Researcher: An exposed leucine lies among lysines and arginines on the strands of our target, large ribosomal subunit protein eL38 from the TACK group.

The target sequence is: MPVELKSFDEFVKVVERAVECRVKRGKDVVKIKARTKRYLYTLKVPPEKEAEVLEQVKAKCKNLVEL

The starting minibinder, 78 residues long, is: GGGPLANLTDAQKKAINALMRRVYRALKGLPRDEVLREITRRARAFARRNYPNADPDDAFWFISDQADDYVDELKARQ

The predicted pose of the binder on its target:
Amino acid sequence: MPVELKSFDEFVKVVERAVECRVKRGKDVVKIKARTKRYLYTLKVPPEKEAEVLEQVKAKCKNLVEL
Amino acid sequence: GGGPLANLTDAQKKAINALMRRVYRALKGLPRDEVLREITRRARAFARRNYPNADPDDAFWFISDQADDYVDELKARQ
Repeated sequence: MPVELKSFDEFVKVVERAVECRVKRGKDVVKIKARTKRYLYTLKVPPEKEAEVLEQVKAKCKNLVEL
Repeated sequence: GGGPLANLTDAQKKAINALMRRVYRALKGLPRDEVLREITRRARAFARRNYPNADPDDAFWFISDQADDYVDELKARQ
């Protein structure tokens, strides 16, 4: 089940318990995706903030895969 | 089947995308979260029924990811 989160703080809590995380880079937006058993959570990030956000996701996610 | 689980093939992905497009057209008047829930549910059921040797984790990622992007694409055209 895909779910969009708008809050970085909410998303980080999901990342801590996620089975896997992925980064999907679009033209004007970066989507960071965190999978749980039932849900795929997505945080939309401006490209200029990707490095800051991804650093924190890498620190907390068990298995980060870049696409 | 008797072999190891496999990722979805391109043909299987195409069939799943076609199903998701049909379901979206039938449900596009509903709120975004309801459309995504139903597209995902139907596509996963279809894949389980028709592609029993496909890895369910690969199918989950493909279906959920595609559904998320697909609704965004269609809303951007409005």

How do they meet?

Modeller: Every structure and outcome here is computed, and no binding has been measured. The binder's third helix lays F60, W61 and S64 against that leucine, target L40, while its aspartates pair with target K24, K31, K33, R35 and K44. Its second helix covers target M1 and P2.

Researcher: Take the binder mutations D57W, D68Q and D72Y. D57 forms a salt bridge with target R35, D68 with K31 and K33, and D72 with K31 and K44. What happens?

Modeller: Predicted binding is reduced, and the variant cannot be placed reliably on the target. All the replacements are neutral, so lost attraction to this basic surface is a likely cause.

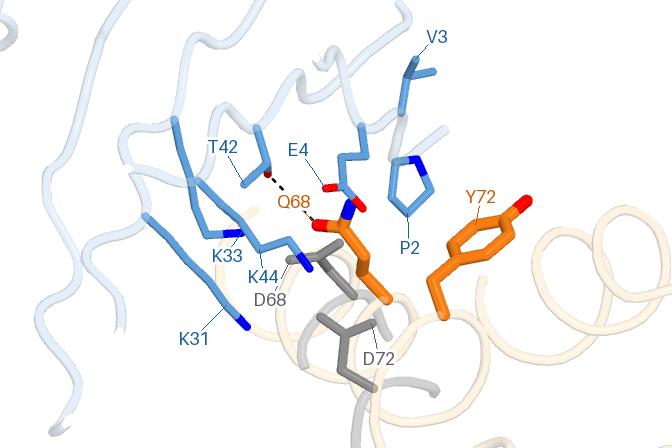
D68Q and D72Y near target K31, K33 and K44, with old side chains gray, new ones orange and target residues blue. Here and below, any dashes link polar atoms that lie close in one sampled model; the discussion ignores those that don't recur across predictions.

Researcher: What about W61F, D68I and D69Q? Binder W61 hydrogen-bonds to target E20 and rests against R22, R35 and L40. Both aspartates pair with target K31 and K33, and D69 also reaches K24.

Modeller: Predicted affinity falls sharply, with no dependable pose. Phenylalanine is smaller than tryptophan and lacks its hydrogen-bond donor, which may compound the loss of charge.

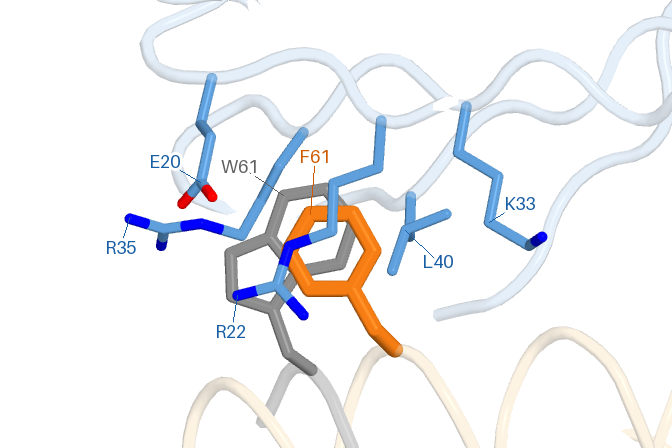
W61F beside target E20, R22, R35 and L40.

Researcher: Consider S64F, D69W and D72W. Binder S64 touches target L40, while D69 and D72 face the target's lysines.

Modeller: This variant is predicted to bind much worse, and its placement is uncertain. A ring may crowd the space at position 64, and tryptophans cannot replace salt bridges.

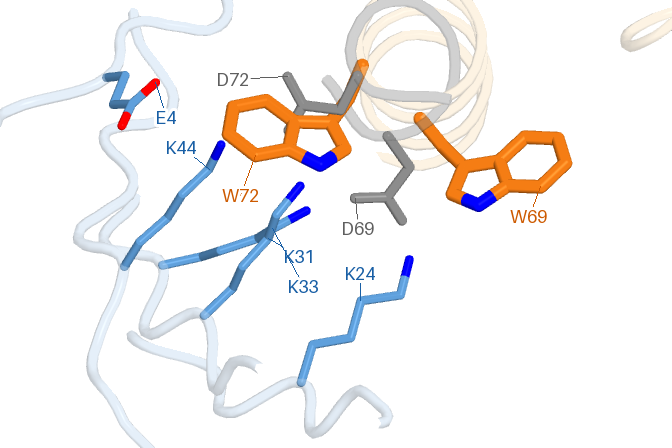
D69W and D72W, overlaid on the earlier design's pose, near target K24, K31 and K44.

Researcher: And R37M, D57A and F60I? Binder R37, in the second helix, touches target M1. D57 pairs with target R35, and F60 lies against R35, R38, Y39 and L40.

Modeller: They are predicted to destabilize the complex, and no clear arrangement emerges. Branched isoleucine may fit poorly where a flat ring lay, and alanine offers the arginine no countercharge.

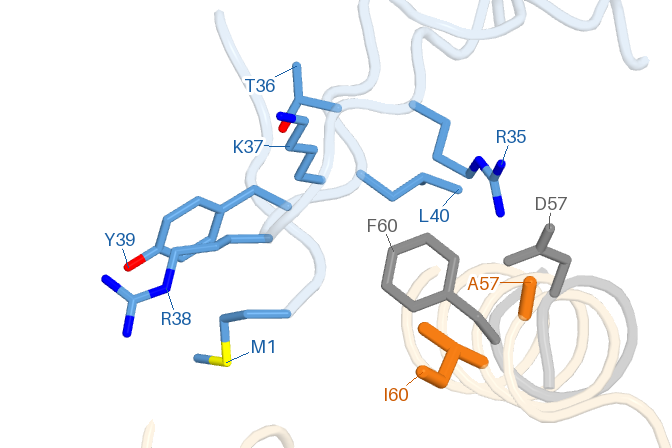
F60I and D57A near target R35, R38, Y39 and L40.

Researcher: How do R37L, W61Q and D65Q fare? Binder R37 meets target M1, W61 covers the patch around target L40, and D65 bridges to target K24 and K33.

Modeller: The set is predicted to be highly damaging, leaving no trustworthy contacts. Glutamine can hydrogen-bond, but probably replaces neither the broad ring nor the negative charge.

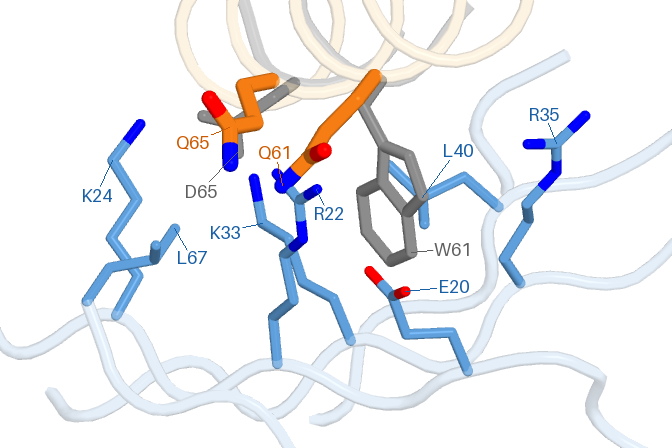
W61Q and D65Q, overlaid on the earlier design's pose, near target R22, K24, K33 and L40.

Researcher: Suppose W61N comes with D69T, changing the binder's tryptophan over target L40 and its aspartate beside target K24, K31 and K33.

Modeller: Predicted binding is greatly reduced, without a settled pose. Asparagine is probably too small to span the tryptophan's patch, though the missing charge could also contribute.

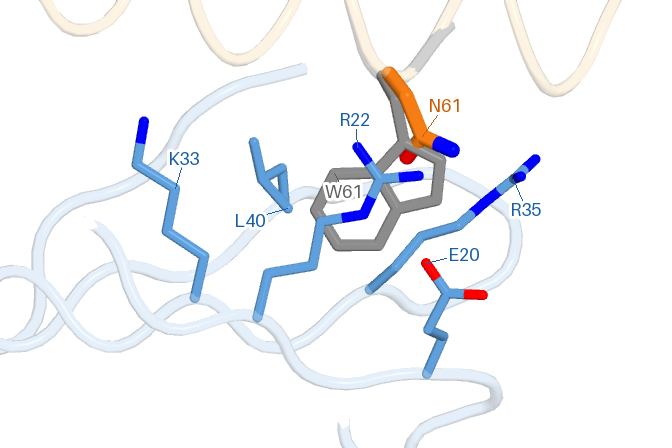
W61N, overlaid on the earlier design's pose, near target E20, R22, R35 and L40.

Researcher: What of F60Q, W61E and D68L? The binder's neighbouring rings share target R35 and L40, and D68 pairs with target K31 and K33.

Modeller: They are predicted to destabilize the complex severely, and the binder's position is unresolved. Polar replacements for both rings would plausibly leave the target's leucine poorly covered.

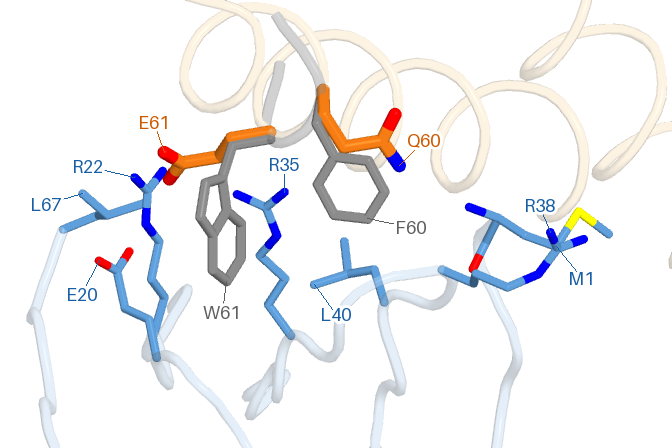
W61E and F60Q, overlaid on the earlier design's pose, near target E20, R35 and L40.

Researcher: Then take D57Y, W61E and D72Y. Binder D57 and W61 both contact target R35, while D72 pairs with target K31 and K44.

Modeller: Predicted affinity falls steeply, again with no reliable pose. Glutamate might seem suited to the nearby arginines, but it gives up the ring's packing and could repel target E20. The tyrosines also remove charges, so the blame cannot be divided.

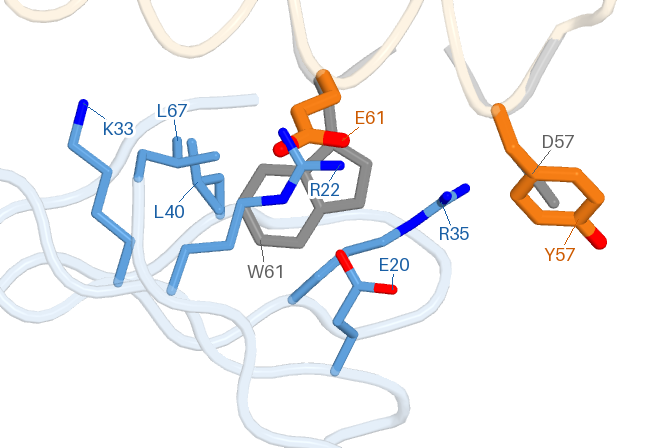
W61E and D57Y, overlaid on the earlier design's pose, near target E20, R22 and R35.

Researcher: Still from the starting design, consider M20Q and A26E in the first helix and R44L in the second. None of the old residues touches the target consistently.

Modeller: Predicted binding is improved, and this becomes the running best. The new residues make no lasting target contact either. Elsewhere, binder S64 now touches target P2, and binder R32 approaches the like-charged target K44. A more negative binder may suit this basic site, but the contacts do not establish why it gains.

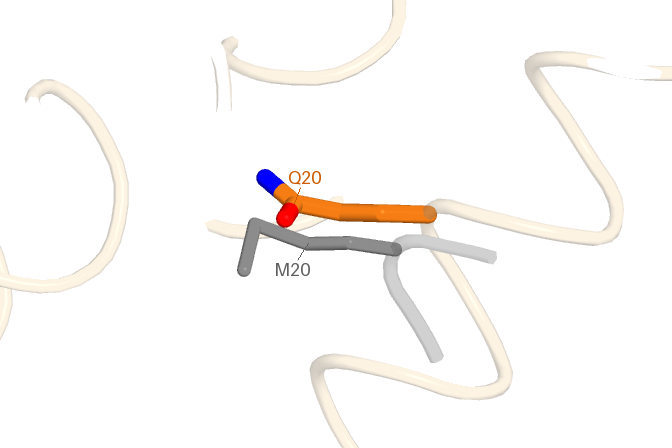
M20Q, with no target residue close enough to draw.

Researcher: On that background, what do D57E, D68P and D72N do? Those aspartates still pair with target R35, K31 and K33, and K31 and K44, respectively.

Modeller: The variant is predicted to bind worse. Binder E57 keeps the bridge to target R35, but P68 rests on target P2 and N72 only grazes target E4. Binder D65 and D69 also lose their packing and salt bridge, respectively, with target K24. Lost lysine pairing is a likely cause, and proline may distort the helix.

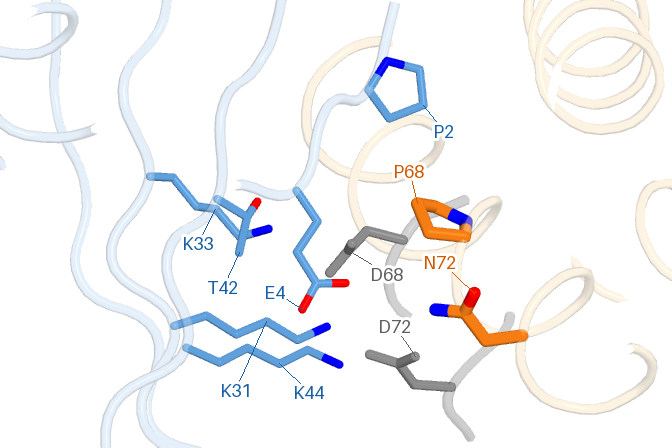
D68P and D72N near target P2, E4, K31, K33 and K44.

Researcher: And L19F, E26D and L36A? Binder L19 and E26, in the first helix, have no regular target partner. L36, in the second, touches target P2.

Modeller: These are predicted to be very damaging, with no credible placement. Alanine may be too short to reach the proline, or the larger residue at 19 may disturb the binder's fold.

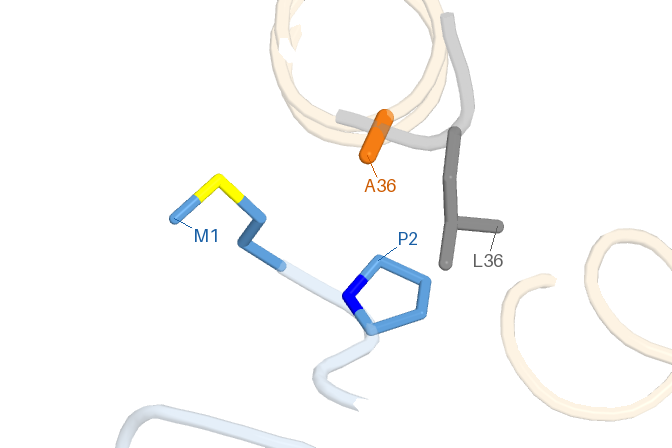
L36A beside target M1 and P2.

Researcher: What about D57N and D69E? In the running best, D57 pairs with target R35, and D69 with target K24 and K31.

Modeller: Predicted affinity falls. Binder N57 hydrogen-bonds to the arginine, while E69 keeps its salt bridges and also packs against those lysines. Trading an ion pair for a neutral partner at 57 may explain this, although glutamate's extra flexibility could carry its own cost.

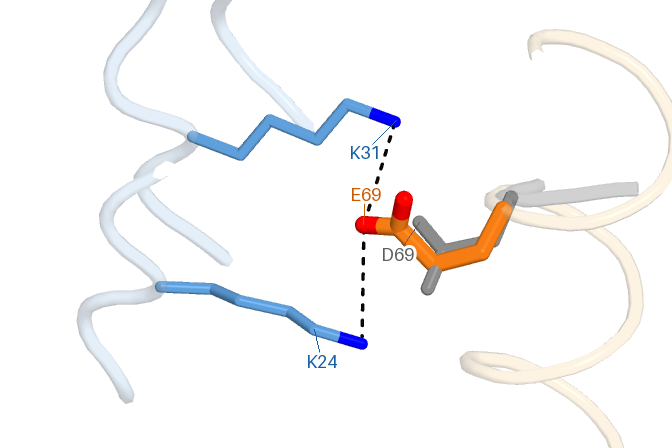
D69E beside target K24 and K31.

Researcher: Consider N7P, S64A and D68L. Binder N7 lies in a loop without a steady partner, S64 touches target P2 and L40, and D68 pairs with target K31 and K33.

Modeller: Together they are predicted to stabilize the complex, and all are carried forward. Binder A64 keeps serine's contacts, while L68 exchanges the salt bridges for packing against target T42. Alanine favors helices and suits nonpolar neighbours, and proline may stiffen the loop, but no mutation can be credited alone.

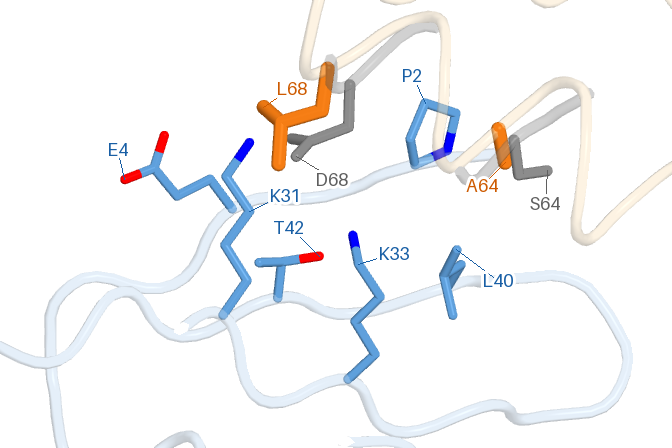
D68L and S64A near target P2, K31, K33, L40 and T42.

Researcher: What follows from G29D, L68D and Y70D? Binder L68 touches target T42, whereas G29, in a loop, and Y70, in the third helix, lack lasting target contacts.

Modeller: Predicted affinity rises, giving a new running best. The restored D68 pairs with target K31 and K33, makes a backbone hydrogen bond with K31 and touches T42. Binder F60 loses target R38, and binder R32 nears target K31. Added negative charge plausibly helps, but both leucine and aspartate at 68 appear in improved variants, so their ranking remains open.

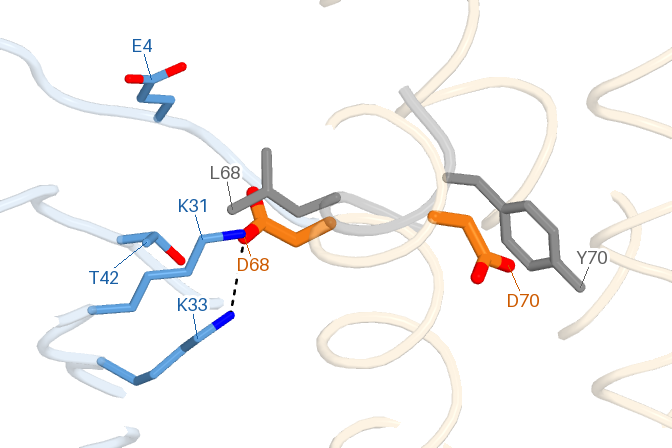
L68D and Y70D with target E4, K31, K33 and T42.

Researcher: Take R32D, F60Q and D68Y. Binder R32, in the second helix, pairs with target E4 but sits near K31 and K44. F60 touches target M1, R35, Y39 and L40, and D68 holds the contacts just described.

Modeller: This is predicted to bind far worse. Binder D32 has no steady partner, Q60 merely brushes target K37 and R38, and Y68 hydrogen-bonds to target E4 while resting against K31 and T42. Binder D65 gains target L40 and D69 gains target K33, which W61 loses. Losing the phenylalanine's packing and the salt bridges at 32 and 68 probably outweighs any relief from repulsion.

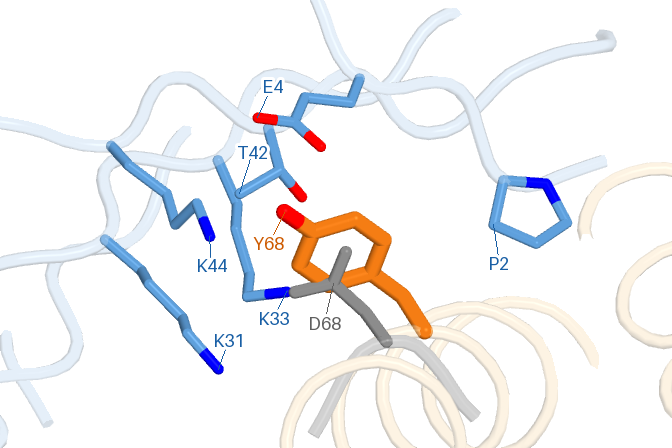
D68Y near target E4, K31, K33 and T42.

Researcher: How about K28R in a loop and I39A in the second helix? Neither binder residue has a persistent target contact.

Modeller: The pair is predicted to be advantageous and joins the running best. Neither new residue engages the target steadily, and binder D68 loses its backbone hydrogen bond with target K31. The contacts do not explain the gain.

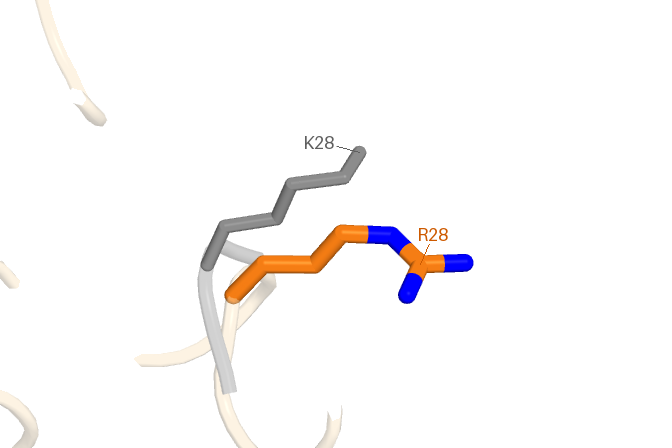
K28R, with no target residue near enough to show.

Researcher: And R37I, F60E and D65P? Binder R37 touches target M1, F60 lies against target M1, R35, Y39 and L40, and D65 pairs with target K24 and K33.

Modeller: Predicted binding is sharply reduced, and the pose is too uncertain to read. Burying glutamate in the ring's place is probably costly, while proline removes a charge and may kink the third helix.

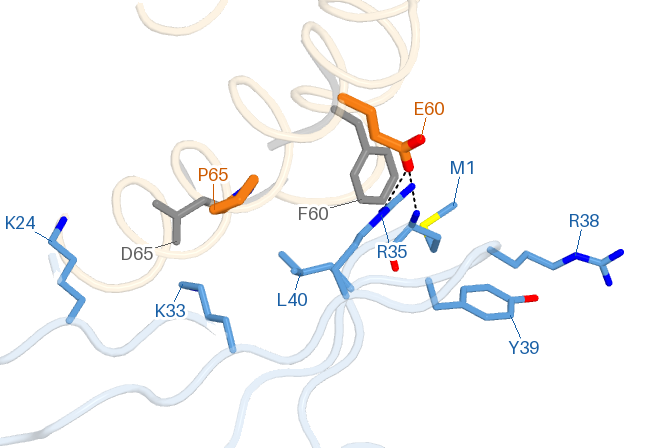
F60E and D65P near target K24, K33, R35, Y39 and L40.

Researcher: What do T40F, F60Q and D69Q do? Binder T40, in the second helix, touches target M1 and P2, F60 covers the adjoining patch, and D69 pairs with target K24 and K31.

Modeller: They are predicted to destabilize the complex strongly, with no dependable arrangement. Phenylalanine at 40 may crowd the target's amino terminus, while the glutamines give up aromatic packing and charge.

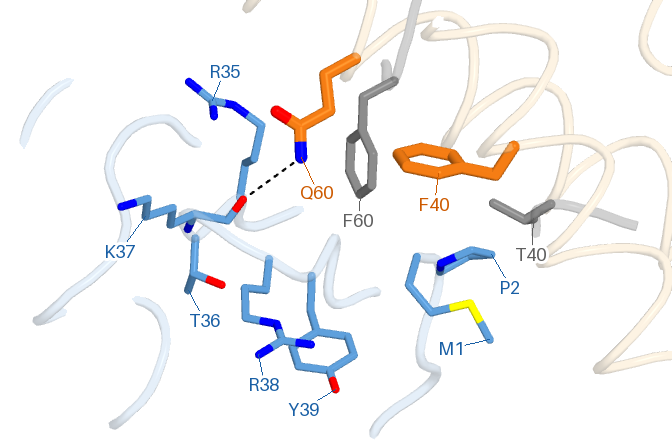
F60Q and T40F near target M1, P2, R35 and Y39.

Researcher: Which design is best overall?

Modeller: The one carrying N7P, M20Q, A26E, K28R, G29D, I39A, R44L, S64A and Y70D, with aspartate restored at 68. It is predicted to bind far better than the start, and its interface is modelled with confidence.

Its sequence is: GGGPLAPLTDAQKKAINALQRRVYRELRDLPRDEVLREATRRALAFARRNYPNADPDDAFWFIADQADDDVDELKARQ

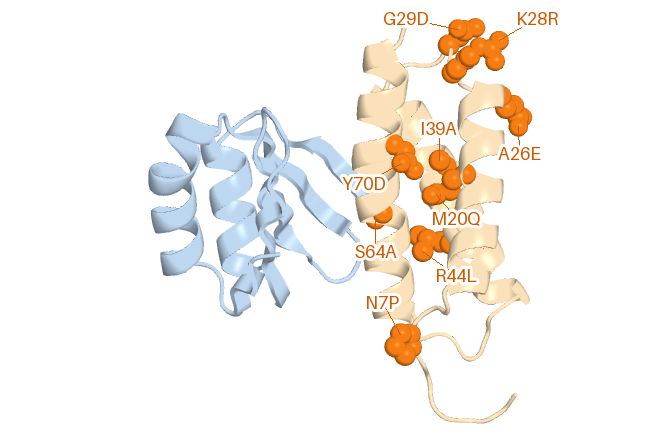
The whole final complex, with the target pale blue, the binder pale orange and side chains that differ from the start as orange spheres.

Researcher: So what does this target want from a binder?

Modeller: The predictions favor an aromatic centre with acidic flanks. Binder F60 and W61 cover target L40 and R35, with a small residue such as alanine at 64. Binder D57 pairs with target R35, and D65, D68, D69 and D72 meet the target's lysines, although position 68 can also accommodate leucine. Binder L36, R37 and T40 cover target M1 and P2. Extra negative charge outside the interface may help too.

Because the mutations come in groups, these preferences are inferences. The predictions argue against replacing either ring, stripping several aspartates together, adding bulk at binder positions 40 or 64, or putting proline into the third helix.